# A nanobody against the RimM PRC barrel domain

The target is the ribosome maturation factor RimM PRC barrel domain-containing protein from unclassified Lachnospiraceae, possibly a single domain of it.

Target sequence: MIGMHVFTEDGTEFGTLRDVLETGANDVYIIDTTDGKEVLVPAIKQCILNVDIEEQKMTIHLLEGLV

Starting nanobody, numbered sequentially along the chain like the target: QVQLQESGGGLVQAGGSLRLSCAASGSISSFNPMGWYRQAPGKEREFVAGIMGFGLAFYADSVKGRFTISRDNAKNTVYLQMNSLKPEDTAVYYCAVGLIFIIDRSGPRLGGYNYWGQGTQVTVSS

Backbone model:
């Protein structure tokens, strides 16, 4: 999963998955954005729309504050 | 909807300690980041500390080493242990809940959405 290309649900490239922090509950995805931010996103359906292992692509919902 | 109730504020002398608590209820779970902001008179509200998961914590530079955030996920309650308090720590402290953390050149902040408590006054006398 590390190195996946991350897109927002509108198809815009958002960034790259840098790391996954495993917790006792939900994992936390650490994403380096194309504009130089770091975003920590819980691995829940409210945040993560889809993960495609074959295409190495993750799609996230458009969330307030991302841009 | 999320409801937040802060407690633990008060008056303390410089060098003293306080512990803030914030209980969250409503549509919230252990994956939601929780944290604290503060606002001093005549200043903008600023991020103080936040916690996500079982110990992923971030702090404003001005409080690192003095403040510690912790969380009891079973109770959806976040705590801020404030040690070595200074007069410049005087502010209304607001509990907040978000969905994500965002870290940029201005520092960490909560994002996705933000719910706020009513605030608790912390006053540090010299």
């Amino acid at each position: 999963m590390i190195g996946m290309h991350v897109f927002t649900e509108d198809g815009t490239e958002f960034g790259t998955l840098r790391d996954v922090l495993e917790t006792g509950a939900n994992d936390v995805y650490i994403i380096d954005t194309t504009d130089g931010k770091e975003v920590l996103v819980p691995a829940i359906k409210q945040c993560i729309l889809n993960v495609d292992i074959e295409e190495q692509k993750m799609t996230i919902h458009l969330l307030e504050g991302l841009v | 909807q999320v409801q937040l109730q802060e407690s633990g504020g008060g008056l303390v002398q410089a060098g003293g300690s306080l512990r803030l608590s914030c209980a969250a209820s409503g549509s919230i779970s252990s994956f939601n980041p929780m944290g604290w902001y503060r606002q001093a008179p005549g200043k903008e509200r600023e991020f103080v500390a936040g916690i996500m998961g079982f110990g992923l914590a971030f702090y404003a530079d001005s409080v690192k080493g003095r403040f510690t955030i912790s969380r009891d996920n079973a109770k959806n309650t976040v705590y801020l242990q404030m040690n070595s308090l200074k007069p410049e720590d005087t502010a209304v402290y607001y509990c907040a809940v978000g969905l994500i953390f965002i870290i940029d050149r201005s520092g960490p902040r909560l994002g996705g959405y933000n719910y706020w408590g009513q605030g608790t006054q912390v006053t540090v006398s010299s």

All structures here are computer models, and the binding outcomes are predictions drawn from them, not measurements.

## The target's E38 strand and E64 loop

With L56I and I103R in the binder, the predicted interaction is essentially undisturbed. In CDR2, L56 rests against target L21 and L40, whereas isoleucine only grazes that area. In CDR3, arginine preserves the side-chain contact and backbone hydrogen bond that I103 makes with target E38, and adds a salt bridge. A gain may offset a loss, or neither may matter much. The starting design remains the parent, on which the next mutant is built.

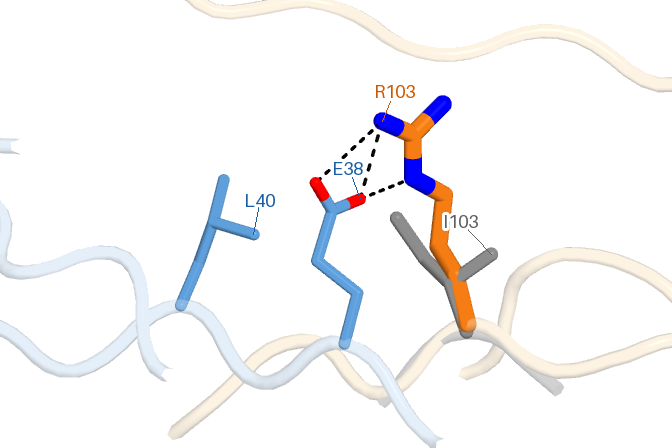
I103R beside target E38 and L40, with the old side chain gray, the new one orange and target residues blue. Each close-up shows one of several predicted models, with close polar atoms joined by dashes; the discussion ignores those that don't recur across predictions.

Consider F58M with G112A, which greatly worsens predicted binding. The ring of binder F58 lies against target L40, which methionine hardly reaches. G112, in CDR3, forms a backbone hydrogen bond with target E64, and alanine loses it. The binder also shifts, with I100 leaving target L63 and L66 for V39 and L62. Either mutation could be responsible, and neither is kept.

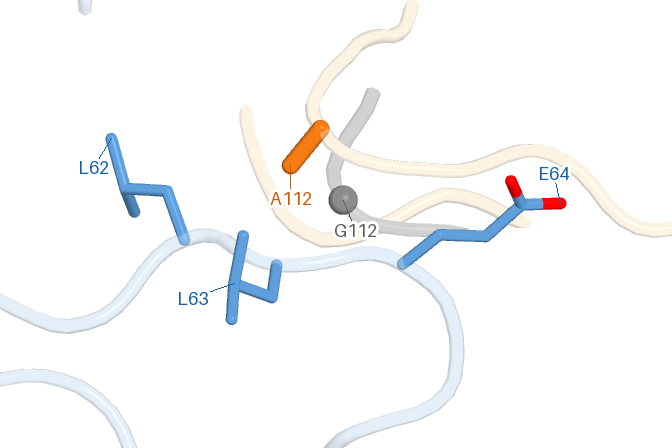
G112A with target L62, L63 and E64.

Within the binder, M52V and G112N together sharply decrease the predicted affinity. In the parent, M52 of CDR2 reaches a hydrophobic patch formed by target V28, L40 and P42. Valine may be too short for it, and asparagine may disturb the backbone bond to target E64. The mutant cannot be placed reliably on the target, so both ideas remain guesses.

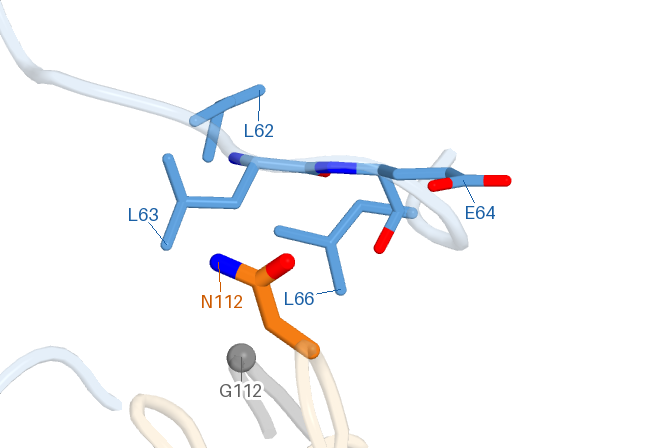
G112N near target L62, L63, E64 and L66.

Note on I103R with D104W: predicted binding goes far down. No trustworthy complex emerges. Because I103R was tolerated alongside L56I, suspicion falls on D104W. Binder D104 lies against target K37, and tryptophan replaces a small acid, a natural neighbor for lysine, with a bulky neutral ring.

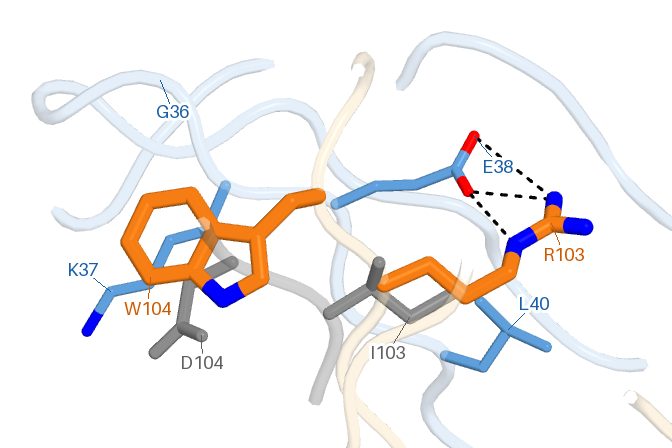
I103R and D104W with target G36, K37, E38 and L40.

## CDR1, CDR2 and the flanks of CDR3

If F31L and G112Y are introduced, the prediction is severe impairment. In CDR1, F31 covers target P42 and I44; leucine keeps I44 but trades P42 for N26. Tyrosine at binder position 112 leans on target L62 and L63 without the backbone bond to E64. As in the G112A mutant, binder I100 leaves target L63 and L66, and binder I102 leaves target G65. This recurrence suggests that a side chain at 112 displaces CDR3.

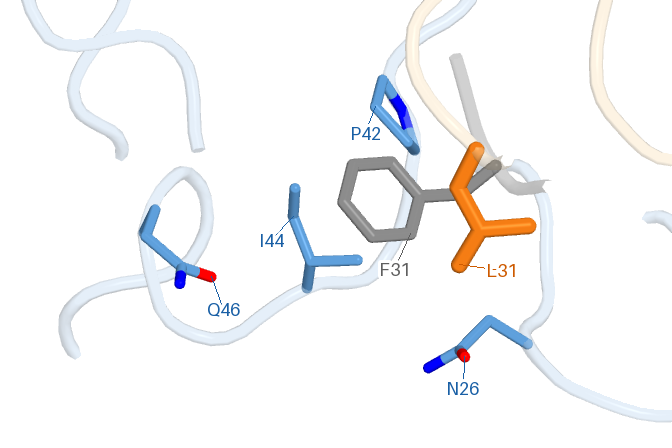
F31L among target N26, P42, I44 and Q46.

Due to F54L and L99F, the modeled interaction is undermined. Binder F54, in CDR2, spreads over target T23, G24 and A25, while leucine only brushes T23. Binder L99, in CDR3, fits against target C47 and L63, while phenylalanine just skims P42 and L63. Both replacements are hydrophobic, so shape is the likelier problem.

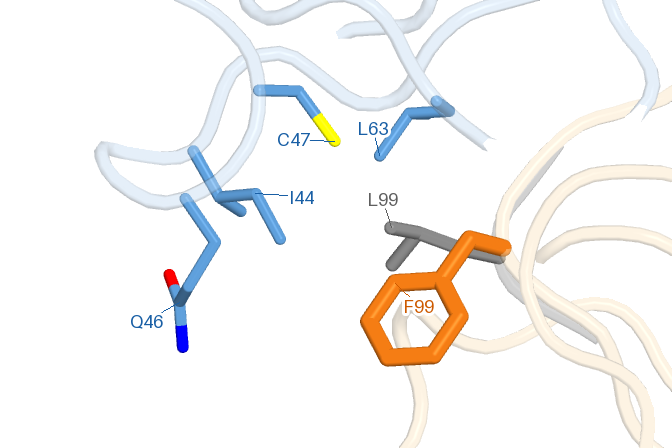
L99F with target I44, Q46, C47 and L63.

Consider F31R with G112Y, which leaves predicted binding much worse. The model finds no dependable arrangement of the two proteins. Arginine brings a charge to the position facing nonpolar target P42 and I44, plausibly a poor match. However, G112Y has already appeared in a much weaker prediction, so the arginine's share is unknown.

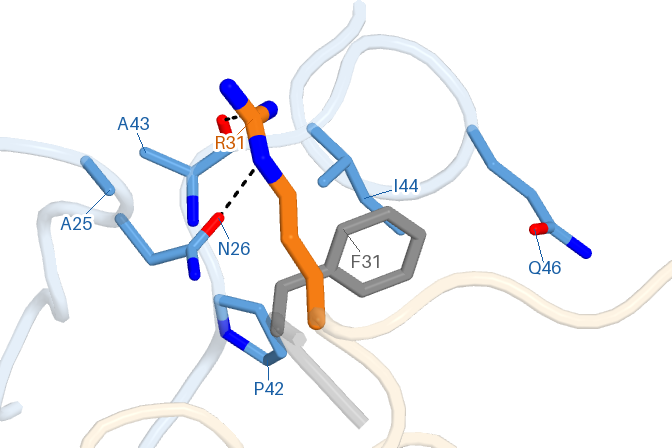
F31R near target N26, P42, I44 and Q46.

Within the binder, Y113T and N114L increase the predicted affinity. Both sit late in CDR3. Y113 only brushes target Q46 and E64, threonine brushes just E64, and neither residue at 114 holds a lasting contact. Elsewhere, binder F54 gains target L21. These small differences do not explain the improvement, which may come from how the loop is supported. This mutant becomes the parent, carrying both mutations forward.

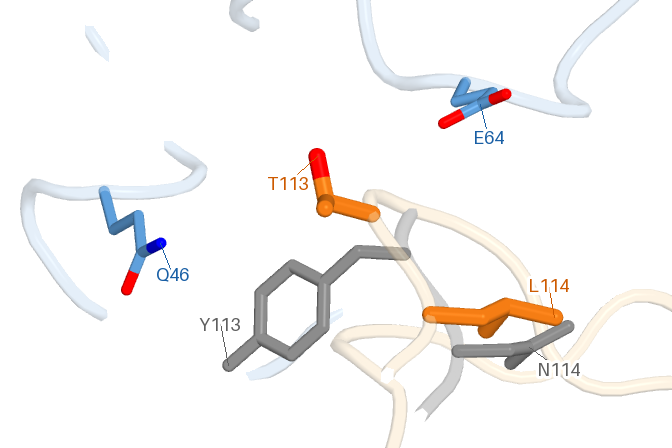
Y113T and N114L with target Q46 and E64.

## CDR3 along the target's strand and adjoining loop

Note on I100L with G112H: computed binding goes down steeply. Binder I100 nestles among target V39, V41, L63 and L66, and leucine loses L63. Histidine at 112 retains the backbone bond to target E64 and adds contacts with L63 and E64. Yet binder F54, L99 and I102 lose target L21, C47 and G65, respectively. Preserving the E64 bond is evidently not enough.

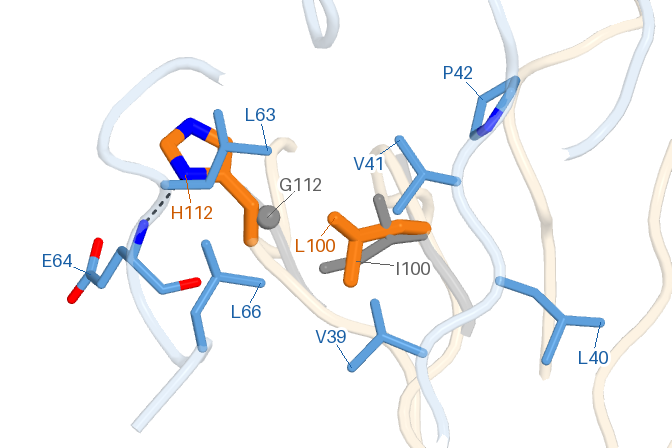
I100L and G112H with target V39, V41, L63, E64 and L66.

If D104R and G111D are introduced, the predicted verdict is major impairment. No credible complex results, so we reason from the parent. Arginine at 104 would put a positive charge beside target K37. Aspartate at 111, where glycine grazes target E64, would put one acid near another and restrict the backbone. Either could contribute.

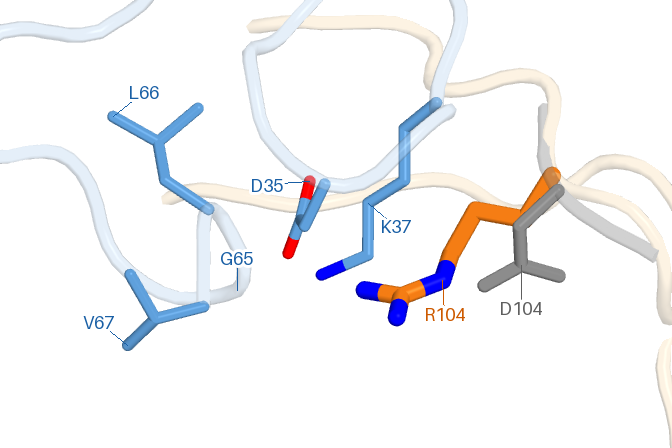
D104R laid onto the parent's pose, near target D35, K37, G65 and L66.

Due to F31P and I102R, the interaction is predicted to be badly undermined. The binder's placement becomes uncertain. Proline removes the ring that covers target P42 and I44 and constrains CDR1. Arginine puts a long, charged side chain where binder I102 meets target V39 and G65, a site that seems suited to a nonpolar residue.

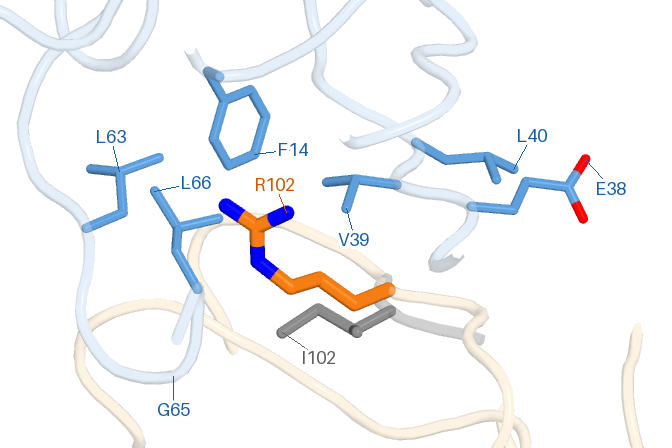
I102R laid onto the parent's pose, near target V39, G65 and L66.

## The aromatic contacts and the target's L63 region

Consider F58Y with G112N, which markedly worsens predicted binding. Tyrosine maintains the contact of binder F58 with target L40. Asparagine touches target L63 and hydrogen-bonds to its backbone, but gives up glycine's backbone bond to E64. The larger change at the interface is at 112, making it the likelier cause.

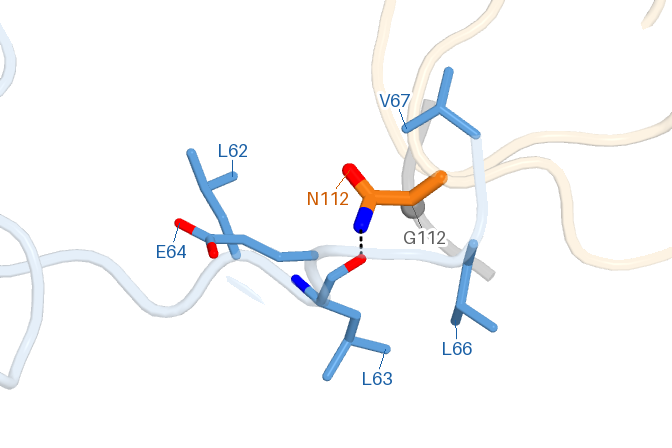
G112N with target L62, L63, E64 and L66.

Within the binder, F31Y and F58Y scarcely alter the predicted affinity. Y31 retains target P42 and I44 and also reaches N26, while Y58 stays on target L40. Tyrosine preserves the flat aromatic ring, which may be what these surfaces favor. Tolerance of F58Y here strengthens the case against G112N in the previous mutant. With no clear gain, the parent stays.

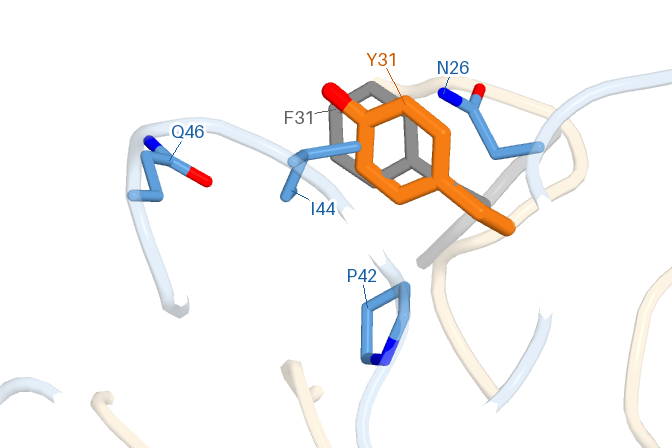
F31Y with target N26, P42, I44 and Q46.

Note on I103V with G112D: predicted binding falls a long way. Valine keeps the backbone bond to target E38 but loses the side-chain contact. Aspartate hydrogen-bonds to the backbone of target L63 and E64, at the price of sitting near E64's negative charge. Binder I100 loses target L63, and binder I102 and R109 lose target G65. The new bonds apparently cannot make up for these disturbances.

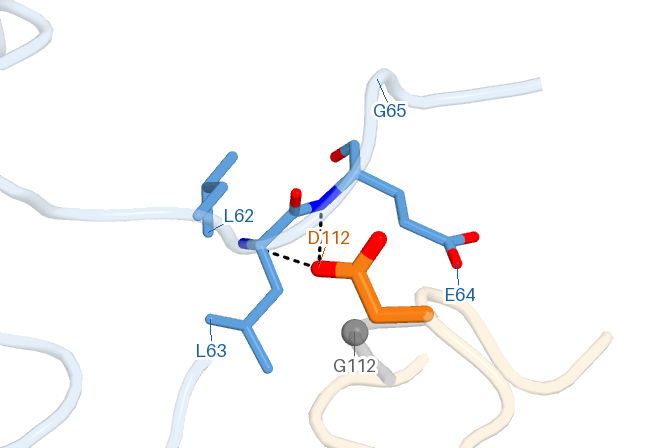
G112D with target L62, L63, E64 and G65.

## The hydrophobic patches and their surroundings

If M52R and R109L are introduced, the model's verdict is heavy impairment. It offers no reliable docking. Arginine at 52 would bring a charge against nonpolar target V28. Leucine at 109 would relieve possible repulsion from target K37, but could not supply the side-chain hydrogen bond that binder R109 makes to the backbone of target G65 in this parent. The two effects cannot be separated.

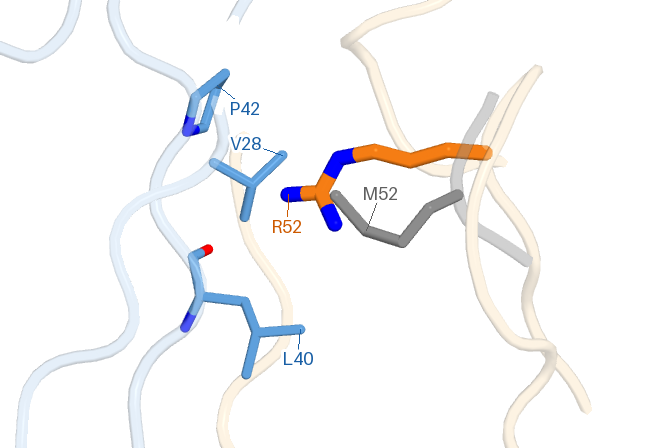
M52R laid onto the parent's pose, with target V28, L40 and P42.

Due to L99A and I103T, the computed interaction is greatly undermined. Again, no convincing complex forms. In this parent, binder L99 contacts target Q46 and C47, and binder I103 lies along target E38. Both replacements are smaller, and threonine is more polar, so lost nonpolar surface is a reasonable, unconfirmed explanation.

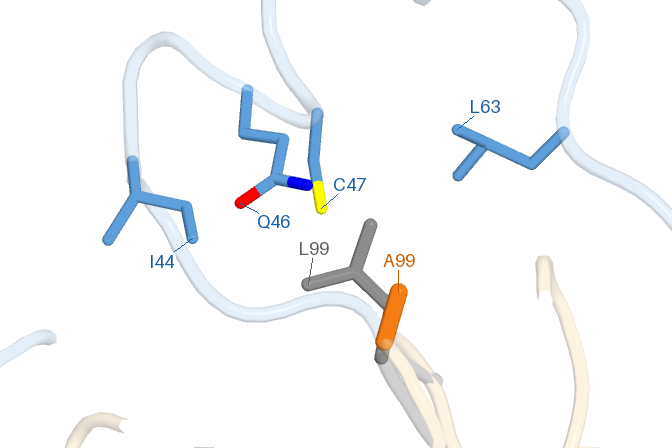
L99A laid onto the parent's pose, with target I44, Q46, C47 and L63.

Consider S106R with L114D, which worsens predicted binding. Neither CDR3 position touches the target consistently, before or after. Binder F54 loses target L21, while binder F31 gains target N26 and binder I102 gains target L66. These changes give no clear explanation, and any effect is presumably indirect.

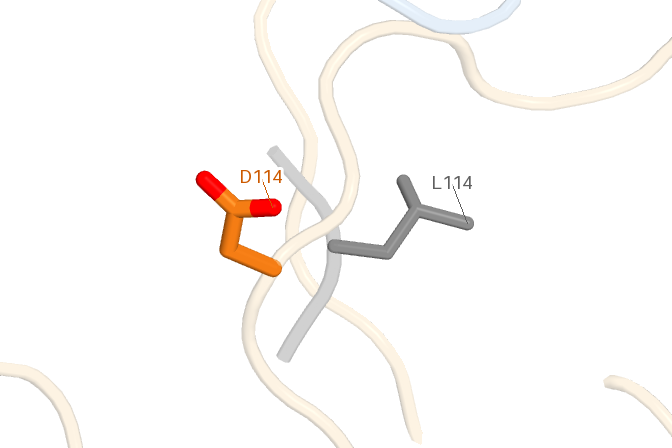
L114D, with no target residue close enough to be drawn.

Within the binder, P33I and S106R raise the predicted affinity. Neither position holds a persistent target contact, but binder F101 now rests its side chain on target L40, in addition to their backbone bond. Replacing proline may let CDR1 and its neighbors settle differently, though neither mutation is tested alone. Since S106R occurs here too, L114D looks the likelier culprit in the previous mutant. This mutant becomes the parent, and both mutations are retained.

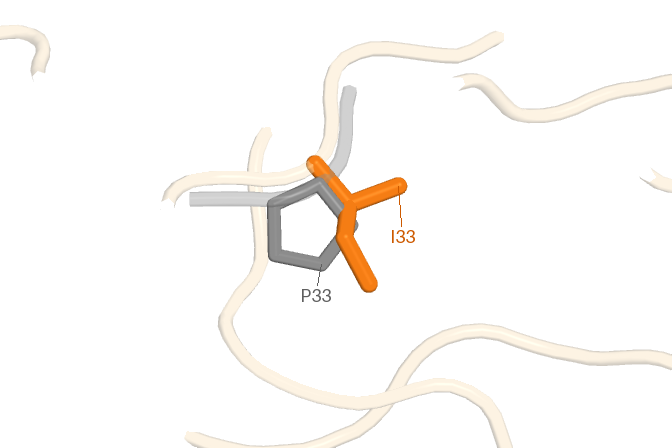
P33I, with no target residue near enough to be shown.

Note on F54M with I100M: predicted binding goes down. Binder F54 now contacts target T23 and V28, and methionine keeps only T23. M100 retains target V41, L63 and L66 and adds V39. Binder T113 gains a hydrogen bond to target E64, but binder F101 loses its side-chain contact with target L40. Flexible methionines may fit less firmly than a ring and a branched side chain. Neither is kept.

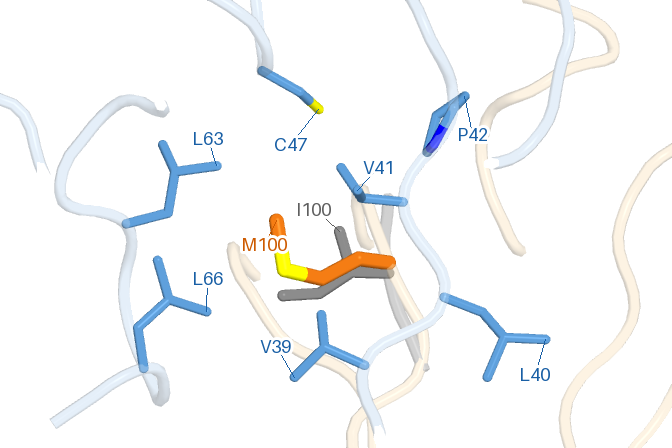
I100M among target V39, V41, L63 and L66.

## What this target wants from a binder

The best design carries P33I, S106R, Y113T and N114L, and is predicted to bind far better than the starting nanobody.

Final sequence: QVQLQESGGGLVQAGGSLRLSCAASGSISSFNIMGWYRQAPGKEREFVAGIMGFGLAFYADSVKGRFTISRDNAKNTVYLQMNSLKPEDTAVYYCAVGLIFIIDRRGPRLGGTLYWGQGTQVTVSS

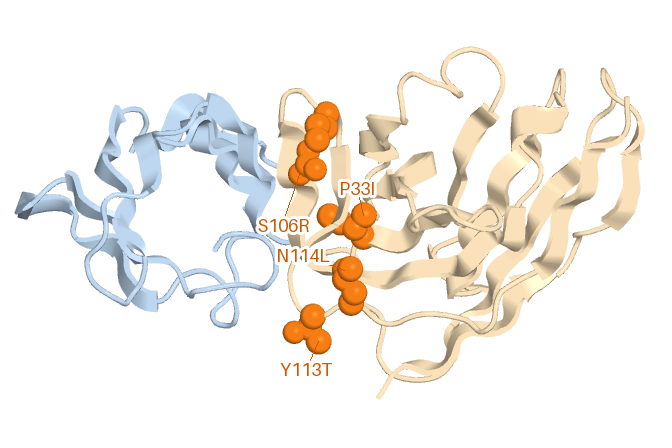
The whole final complex, with the target pale blue, the binder pale orange and side chains that differ from the start as orange spheres.

The predictions favor a CDR3 that pairs with the target's strand, through backbone bonds from binder F101 to target L40 and binder I103 to target E38. Around these, they favor branched hydrophobic side chains: binder L99 against target C47, I100 against target V41, L63 and L66, and I102 against target V39 and G65. Position 103 appears to accept arginine as well as isoleucine, and aspartate at 104 suits target K37.

In CDR1 and CDR2, they favor aromatic rings at 31, over target P42 and I44; at 54, over target T23 and V28; and at 58, over target L40. Tyrosine is tolerated at 31 and 58. Methionine at 52 supplies a long nonpolar contact with target V28.

The most consistent preference is for glycine at binder position 112, bonded to the backbone of target E64. Every mutant replacing it is predicted to be far worse, although each carries a second mutation. The predictions also discourage charges against the hydrophobic patches, shortening L99 or M52, and bulky or positive residues at 104. The modeled gains come from paired mutations at positions with little or no target contact, which argues for preserving the contacting residues and varying those around them.